The binder covers a largely helical surface of LYR motif-containing protein 2 from bdelloid rotifers, where nonpolar side chains lie among charged and polar ones. It is an 80-residue minibinder that meets this surface with its first and third helices. All structures and binding effects here come from computation rather than measurement, and they may be mistaken.

Target sequence: MNQLSLKHFIVRSQVVALYRDIMRTLLKIDDQDYRKEMREWARTEFNRCRKLTDLGEIRTQVALGRRHLNELKLTMQMAS

Starting binder: MFFSLEIIIAKIALKLAKQFLKNSPGKDNDDEKKELEKLIDELEKEVDKAAGKNDKKSMKKILKQMEGLLKKLAKLKKKK

Here is the predicted structure of the unmutated complex.
Amino acid sequence: MNQLSLKHFIVRSQVVALYRDIMRTLLKIDDQDYRKEMREWARTEFNRCRKLTDLGEIRTQVALGRRHLNELKLTMQMAS
Amino acid sequence: MFFSLEIIIAKIALKLAKQFLKNSPGKDNDDEKKELEKLIDELEKEVDKAAGKNDKKSMKKILKQMEGLLKKLAKLKKKK
Repeated sequence: MNQLSLKHFIVRSQVVALYRDIMRTLLKIDDQDYRKEMREWARTEFNRCRKLTDLGEIRTQVALGRRHLNELKLTMQMAS
Repeated sequence: MFFSLEIIIAKIALKLAKQFLKNSPGKDNDDEKKELEKLIDELEKEVDKAAGKNDKKSMKKILKQMEGLLKKLAKLKKKK
């Protein structure tokens, strides 16, 4: 695996991990209709992300999403 | 393109924050709870407005305000 392929693999793995964490976080929402709507939206955006080729933009958005999701998870962990 | 992921995370965070406040036993926090509920409602409207206009600058401000909201929610848990 060359260096470019490794960078793509690492970034794609981070996208998948973020997607899984989003889906896990959605399970905490009590409103079933809202939860289903958000799950479908997240799935659509993840699939769009798979088609993108701009590795820099993907890395930037994953980092931002990870930061915000981590802050949310810490707050909700403290709230439970 | 990835603007949608920021919107998704913001909407999840705001929904969970609202859910947390509704579930919080609240006599000691009644005024602060009402203030935070109002802030959540305002942020939900700002997210929808930014999404409709594809306004990334406003979305960055919203995400910063959400960080403050989440810190206030964490403090409410400690008061319980």

At the start, the binder's first helix lays Ile7, Ile8, Ile9 and Ile12 across a patch that includes target Ile22, Leu26, Met38 and Trp41, while its third helix rests along the target from His68 to the C-terminus. Each mutant is made from the working design, meaning the best binder so far, and is compared with it.

With Ile9→Val/Glu67→Asn, the binder's predicted hold on the target is essentially unchanged. The smaller valine, in the first helix, keeps target His68 and trades Ile22 and Gly65 for Leu69, while binder Ile8 picks up Ile22. In the third helix, asparagine removes a negative charge from beside target Glu71 but hardly touches that residue. Repacking may make up for the lost methyl group. The working design stays as it is.

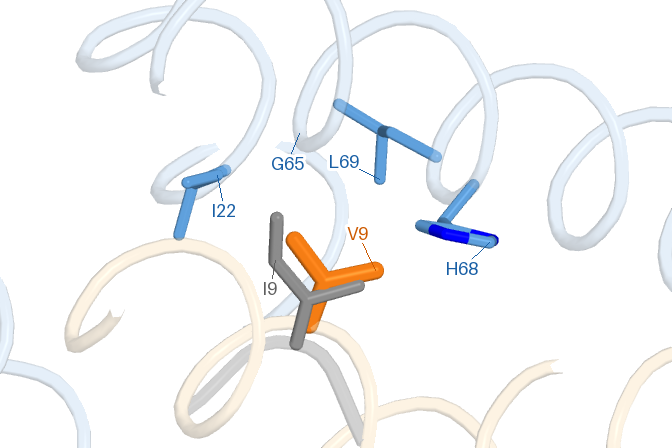
Ile9→Val near target Ile22, Gly65, His68 and Leu69, with the old side chain in gray, the new one in orange and target residues in blue, as in all the close-ups. Only one of the repeated predictions is pictured each time, with dashes for its possible hydrogen bonds; only those that persist from model to model count as bonds in the text.

The computed effect of Ala13→Val/Lys77→Ala is neutral for binding. Valine keeps alanine's contact with target Leu72 and adds His68, but binder Ile9 loses His68. Near the binder's C-terminus, Ala77 gives up lysine's hydrogen bond to the backbone of target Ser80 and lies against Met78 and Ala79. Gains and losses may cancel, and the pair is set aside.

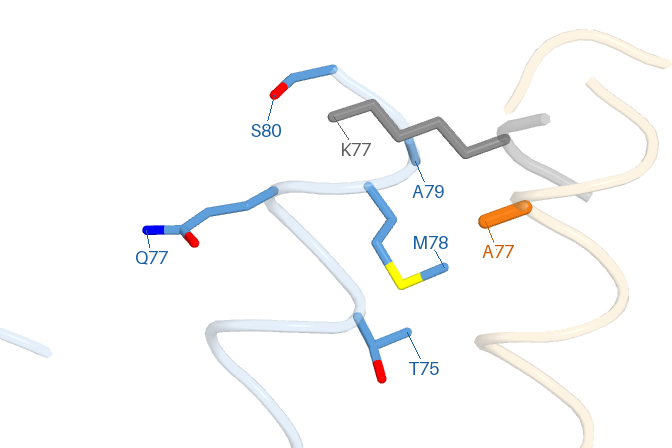
Lys77→Ala beside target Thr75, Gln77, Met78, Ala79 and Ser80.

The Phe2→Leu mutant's predicted affinity is maintained. Leucine sits against target Leu52, Glu57 and Gln61, just as phenylalanine does, which suggests that this spot at the start of the first helix needs no aromatic ring. The working design keeps Phe2.

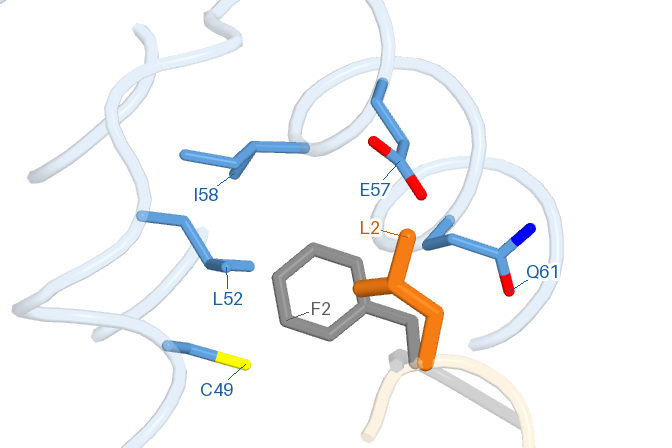
Phe2→Leu among target Cys49, Leu52, Glu57, Ile58 and Gln61.

In silico, the affinity of Asp55→Glu is on par with the working design. Neither side chain at this binder loop position makes lasting contact with the target, and the charge stays the same. The mutation is not kept.

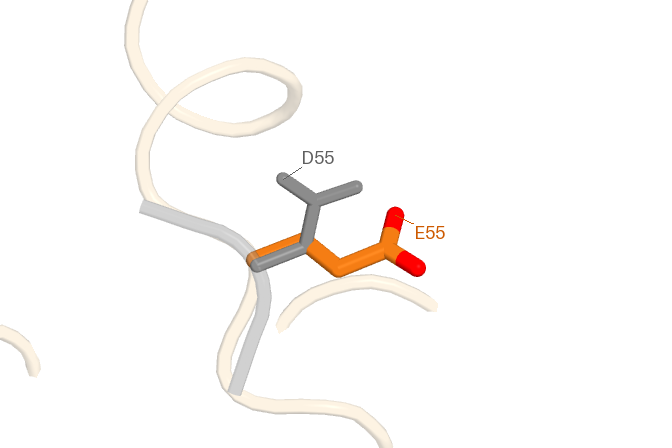
Asp55→Glu, with no target residue near enough to be drawn.

When you put Phe20→Ser into the binder, modelled affinity holds. Phenylalanine, late in the first helix, rests on target Ala79, whereas serine only grazes Met76 and Ala79. Since so large a side chain can go at little cost, this peripheral contact probably contributes little. Serine is not adopted.

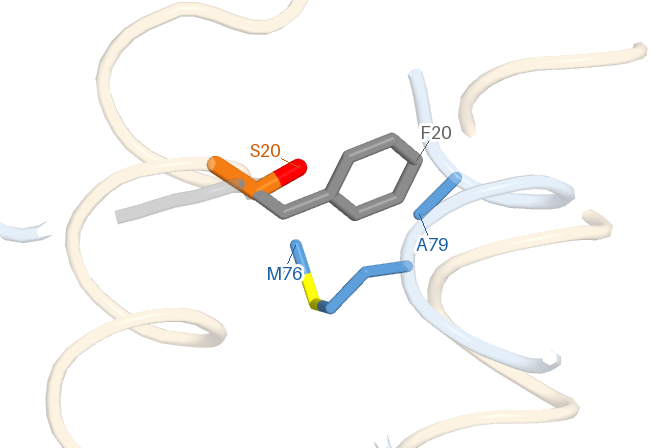
Phe20→Ser near target Met76 and Ala79.

The Phe3→Trp/Glu6→Met change is predicted to be neutral for binding. Both original residues only brush the target. Tryptophan now settles on target Gln61 and methionine on Leu64 and Gly65, while binder Ile9 loses target His68. More contact does not automatically mean a better design, and this pair is also left behind.

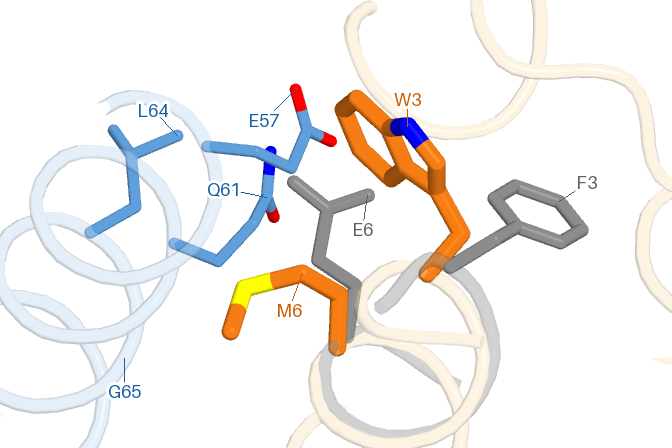
Phe3→Trp/Glu6→Met beside target Glu57, Gln61, Leu64 and Gly65.

With Phe3→Thr/Ile9→Lys, the predicted hold loosens drastically, and the mutant is discarded. No reliable bound arrangement emerges, so there are no new contacts to read. Binder Phe3 hardly touches the target, whereas Ile9 fits against target Ile22, Gly65 and His68. Burying a lysine there would strip water from its charge, making it the likelier culprit, though it is not tested alone.

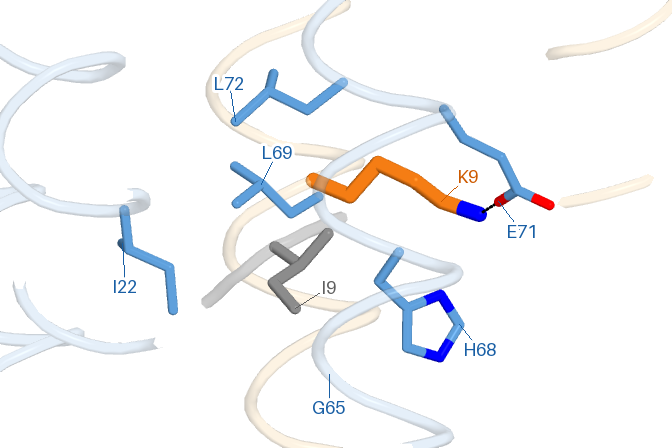
Ile9→Lys among target Ile22, Gly65, His68, Leu69, Glu71 and Leu72.

For Met1→Ser/Leu5→Ile, the computed effect on binding is favorable. Binder Leu5 has no consistent partner, but isoleucine nestles against target Glu45, Phe46 and Cys49, and binder Phe2 gains target Leu18 and Val62. Position 1 only skims the target before and after. Isoleucine branches closer to the backbone and may fit this largely nonpolar site better, although the two mutations cannot be credited separately. This mutant becomes the working design.

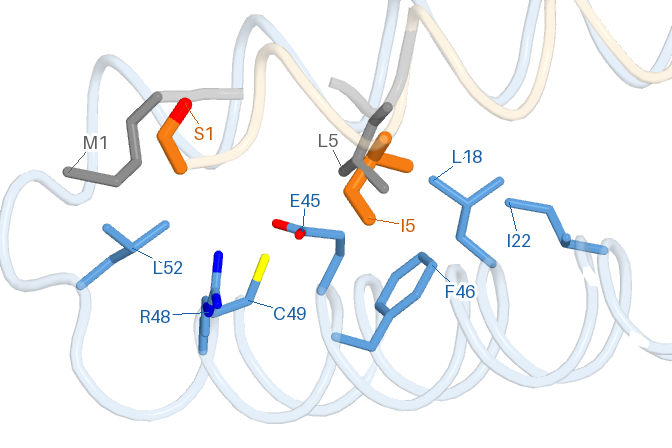
Met1→Ser/Leu5→Ile near target Leu18, Ile22, Glu45, Phe46, Arg48, Cys49 and Leu52.

The Phe2→Pro/Lys15→Ala mutant is expected to maintain its affinity. Proline, usually tolerated in a helix's first turn, keeps target Gln61 and exchanges Leu18, Cys49 and Val62 for Leu52, Glu57 and Ile58. Farther along the helix, alanine still touches target Ile29 and Tyr34 but loses lysine's salt bridge to Asp31. That bridge appears dispensable here, perhaps because water competes for both charges. Neither mutation is carried forward.

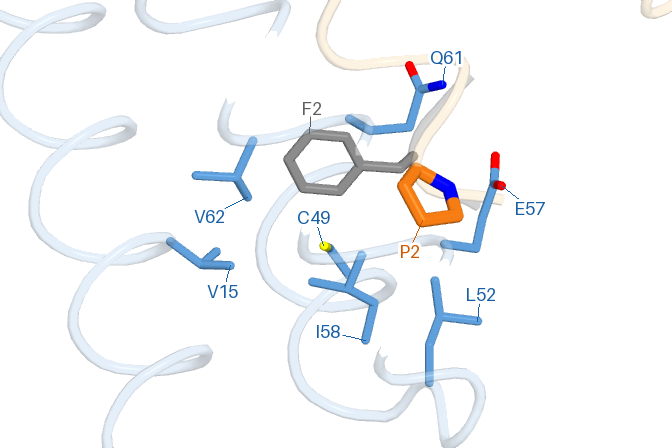
Phe2→Pro among target Val15, Cys49, Leu52, Glu57, Ile58, Gln61 and Val62.

In silico, the affinity of Gln19→Lys declines relative to the working design. Glutamine, in the first helix, hydrogen-bonds to the backbone of target Lys28 and Asp30 and to the Asp30 side chain. Lysine keeps the Lys28 bond but replaces the bonds to Asp30 with a salt bridge. Binder Lys15 also lets go of target Asp31, and binder Phe2 of target Leu18. An amide can both donate and accept hydrogen bonds, while lysine can only donate, which may explain why glutamine suits this edge of a target loop. Gln19 stays.

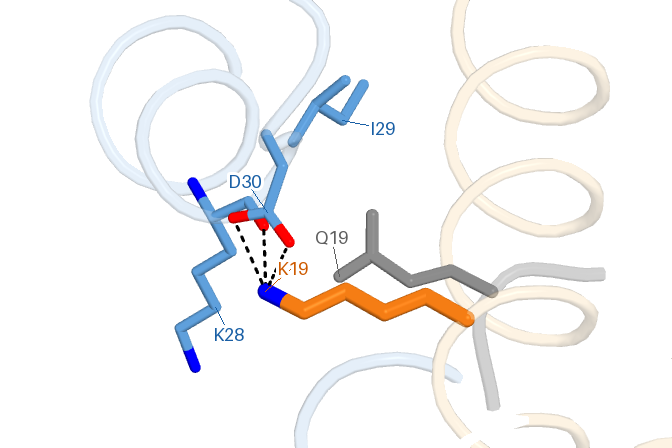
Gln19→Lys beside target Lys28, Ile29 and Asp30.

When you put Ala74→Val into the binder, predicted affinity rises. Alanine, in the third helix, scarcely reaches target Met78 in the working design, whereas valine presses against it. The added methyl groups plausibly fill a gap beside methionine's nonpolar side chain. The gain comes even though binder Gln19 loses its bond to the target Asp30 side chain and binder Lys77 loses its contacts with target Met78. Val74 joins the working design.

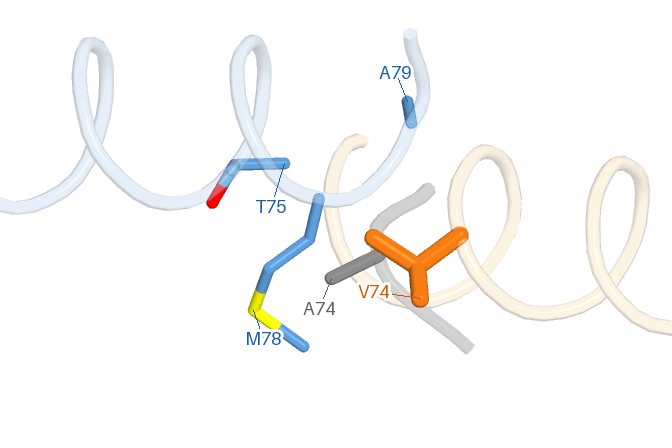
Ala74→Val near target Thr75, Met78 and Ala79.

The Glu67→Gln change is modelled as neutral for binding. It replaces a close approach of like charges, between binder Glu67 and target Glu71, with a hydrogen bond. That looks attractive on paper, but the repulsion may be weak if water screens it. The working design retains glutamate.

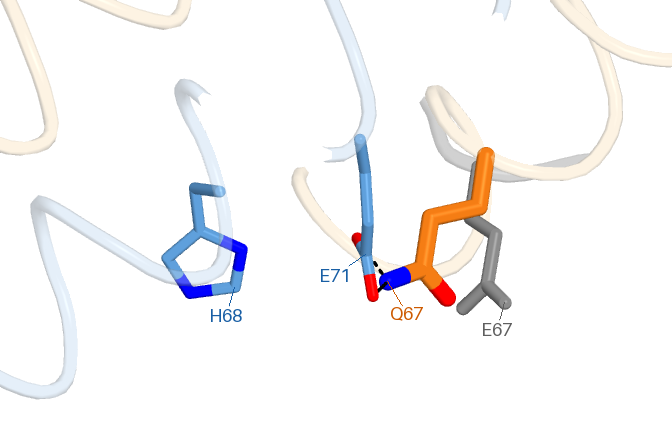
Glu67→Gln beside target His68 and Glu71.

With Ser4→Asn/Ile8→Leu, the computed hold stays about the same. Asparagine loses serine's hydrogen bond to target Glu45. Leucine keeps target Trp41 and Ala42 and gains Ile22 in place of Met38 and Glu45. Nearby, binder Phe3 moves onto target Phe46, Cys49 and Gln61 as binder Phe2 leaves Cys49 and Val62. The first helix seems able to repack around either aliphatic residue at position 8, and the mutant is not kept.

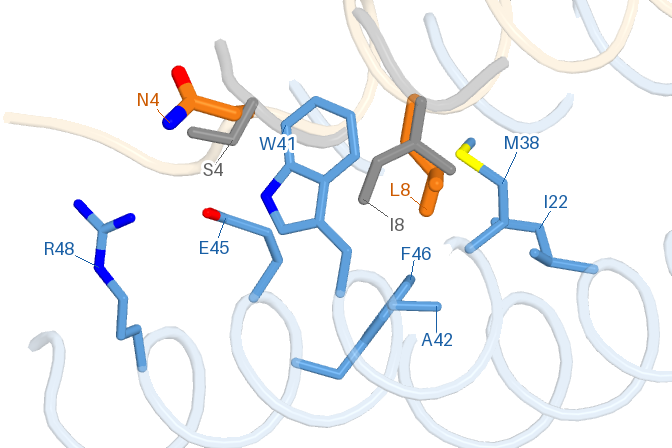
Ser4→Asn/Ile8→Leu among target Ile22, Met38, Trp41, Ala42, Glu45, Phe46 and Arg48.

The predicted effect of Ser4→Asn/Lys77→Ala is favorable for binding. This time asparagine preserves the hydrogen bond and packing with target Glu45, and the backbone of binder Ser1 also bonds to that glutamate. Binder Phe2 adds target Leu52. Ala77 stays on target Ala79 without lysine's bond to the Ser80 backbone. Better anchoring at the binder's N-terminus is a possible reason, but each mutation has also appeared in a neutral pair, so neither earns the credit alone. Both enter the working design.

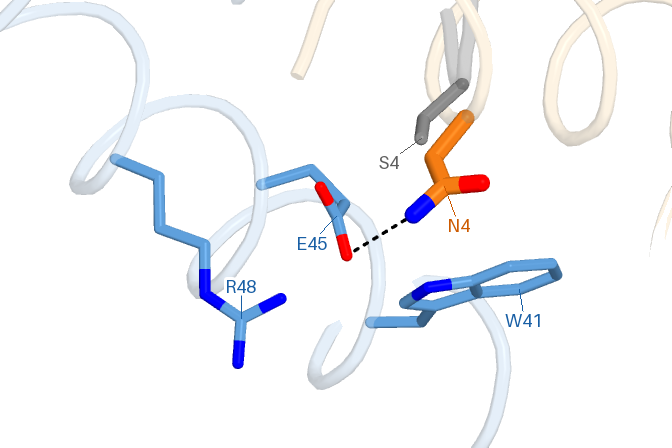
Ser4→Asn near target Trp41, Glu45 and Arg48.

The Glu6→Asp/Leu70→Ile mutant's predicted affinity decreases. Binder position 6 is marginal to the interface with either acid. Leu70, in the third helix, lies on target Leu72 and Thr75, but isoleucine contacts Glu71 instead. Binder Ile9 loses target His68, binder Ala13 loses target Leu72, and the bond from binder Ser1 to target Glu45 disappears, despite new packing by binder Ile5 and Phe20. Poorer coverage of target Leu72 may be responsible, though aspartate's low helix propensity could contribute. The pair is dropped.

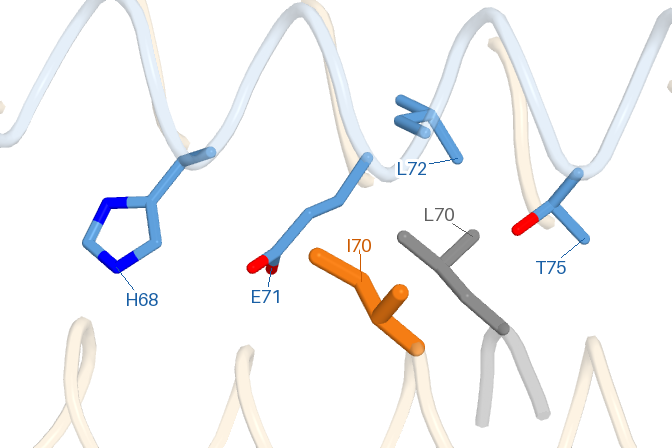
Leu70→Ile beside target His68, Glu71, Leu72 and Thr75.

In silico, Asn23→Arg/Glu67→Gln matches the working design in affinity. Arginine, like the asparagine it replaces, only brushes target Asp30 and forms no salt bridge. Glutamine again hydrogen-bonds to target Glu71, and again brings no apparent benefit. The working design is unchanged.

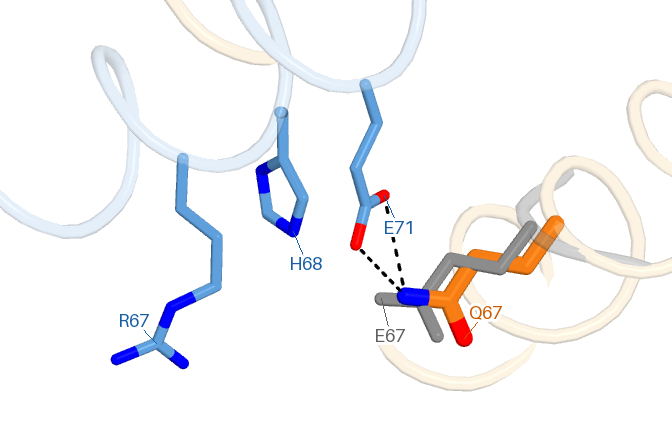
Glu67→Gln near target Arg67, His68 and Glu71.

When you put Lys11→Pro/Leu16→Phe into the binder, predicted affinity falls sharply, and no dependable complex is found. In the working design, Lys11 lies across target Met38 and Trp41, and Leu16 against target Lys28 and Ile29. Proline lacks a backbone NH and, in mid-helix, probably disrupts the main binding helix. The bulkier phenylalanine could also crowd its site, and the two effects cannot be separated. This mutant is rejected.

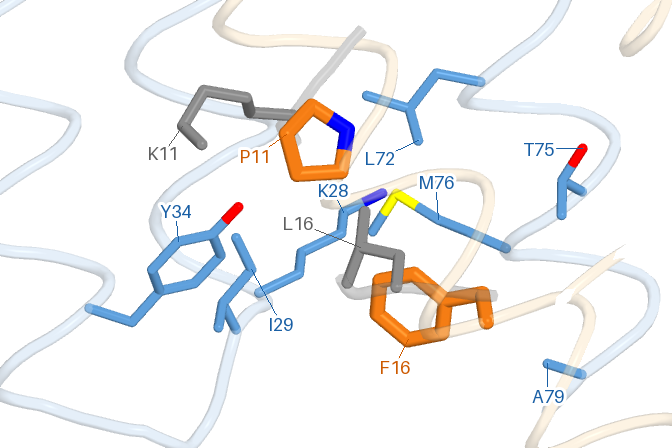
Lys11→Pro/Leu16→Phe with target Lys28, Ile29, Tyr34, Leu72, Thr75, Met76 and Ala79.

The best design overall carries Met1→Ser/Ser4→Asn/Leu5→Ile/Ala74→Val/Lys77→Ala. It is predicted to bind far better than the starting binder, and its interface is modelled with confidence.

Final binder: SFFNIEIIIAKIALKLAKQFLKNSPGKDNDDEKKELEKLIDELEKEVDKAAGKNDKKSMKKILKQMEGLLKKLVKLAKKK

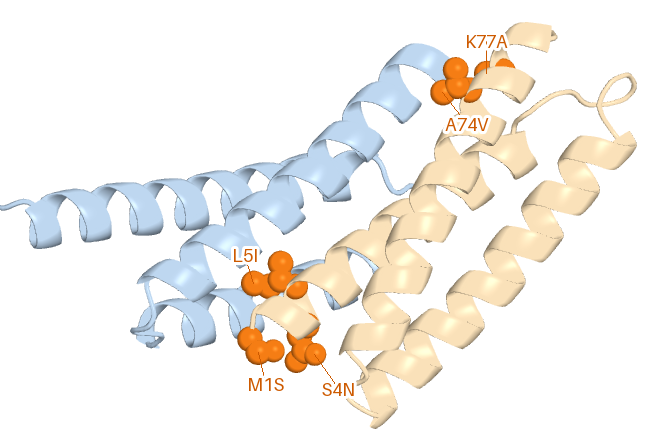
The whole final complex, with the target in pale blue, the binder in pale orange and the side chains that differ from the start as orange spheres.

For this target, the predictions favor an unbroken first helix with an aliphatic face: Ile5 on target Phe46, isoleucine or leucine at position 8 on target Trp41 and Ala42, isoleucine or valine at position 9 by target His68, and the never-varied Ile7 and Ile12 on target Trp41 and Leu26. At the ends of that face, they favor hydrogen bonding to target Glu45, as Asn4 provides, and a glutamine at position 19 for the backbone of target Lys28 and Asp30. On the third helix, they favor Leu70 over target Leu72 and Thr75, and valine rather than alanine at position 74 against target Met78.

Binder positions 2, 20 and 67 look permissive, and adding salt bridges or relieving charge repulsion brings no predicted gain. The predictions argue against lysine at position 19 and, with the caution that each was tested only in a pair, against a charge at position 9, isoleucine at 70, aspartate at 6, and proline at 11 or phenylalanine at 16.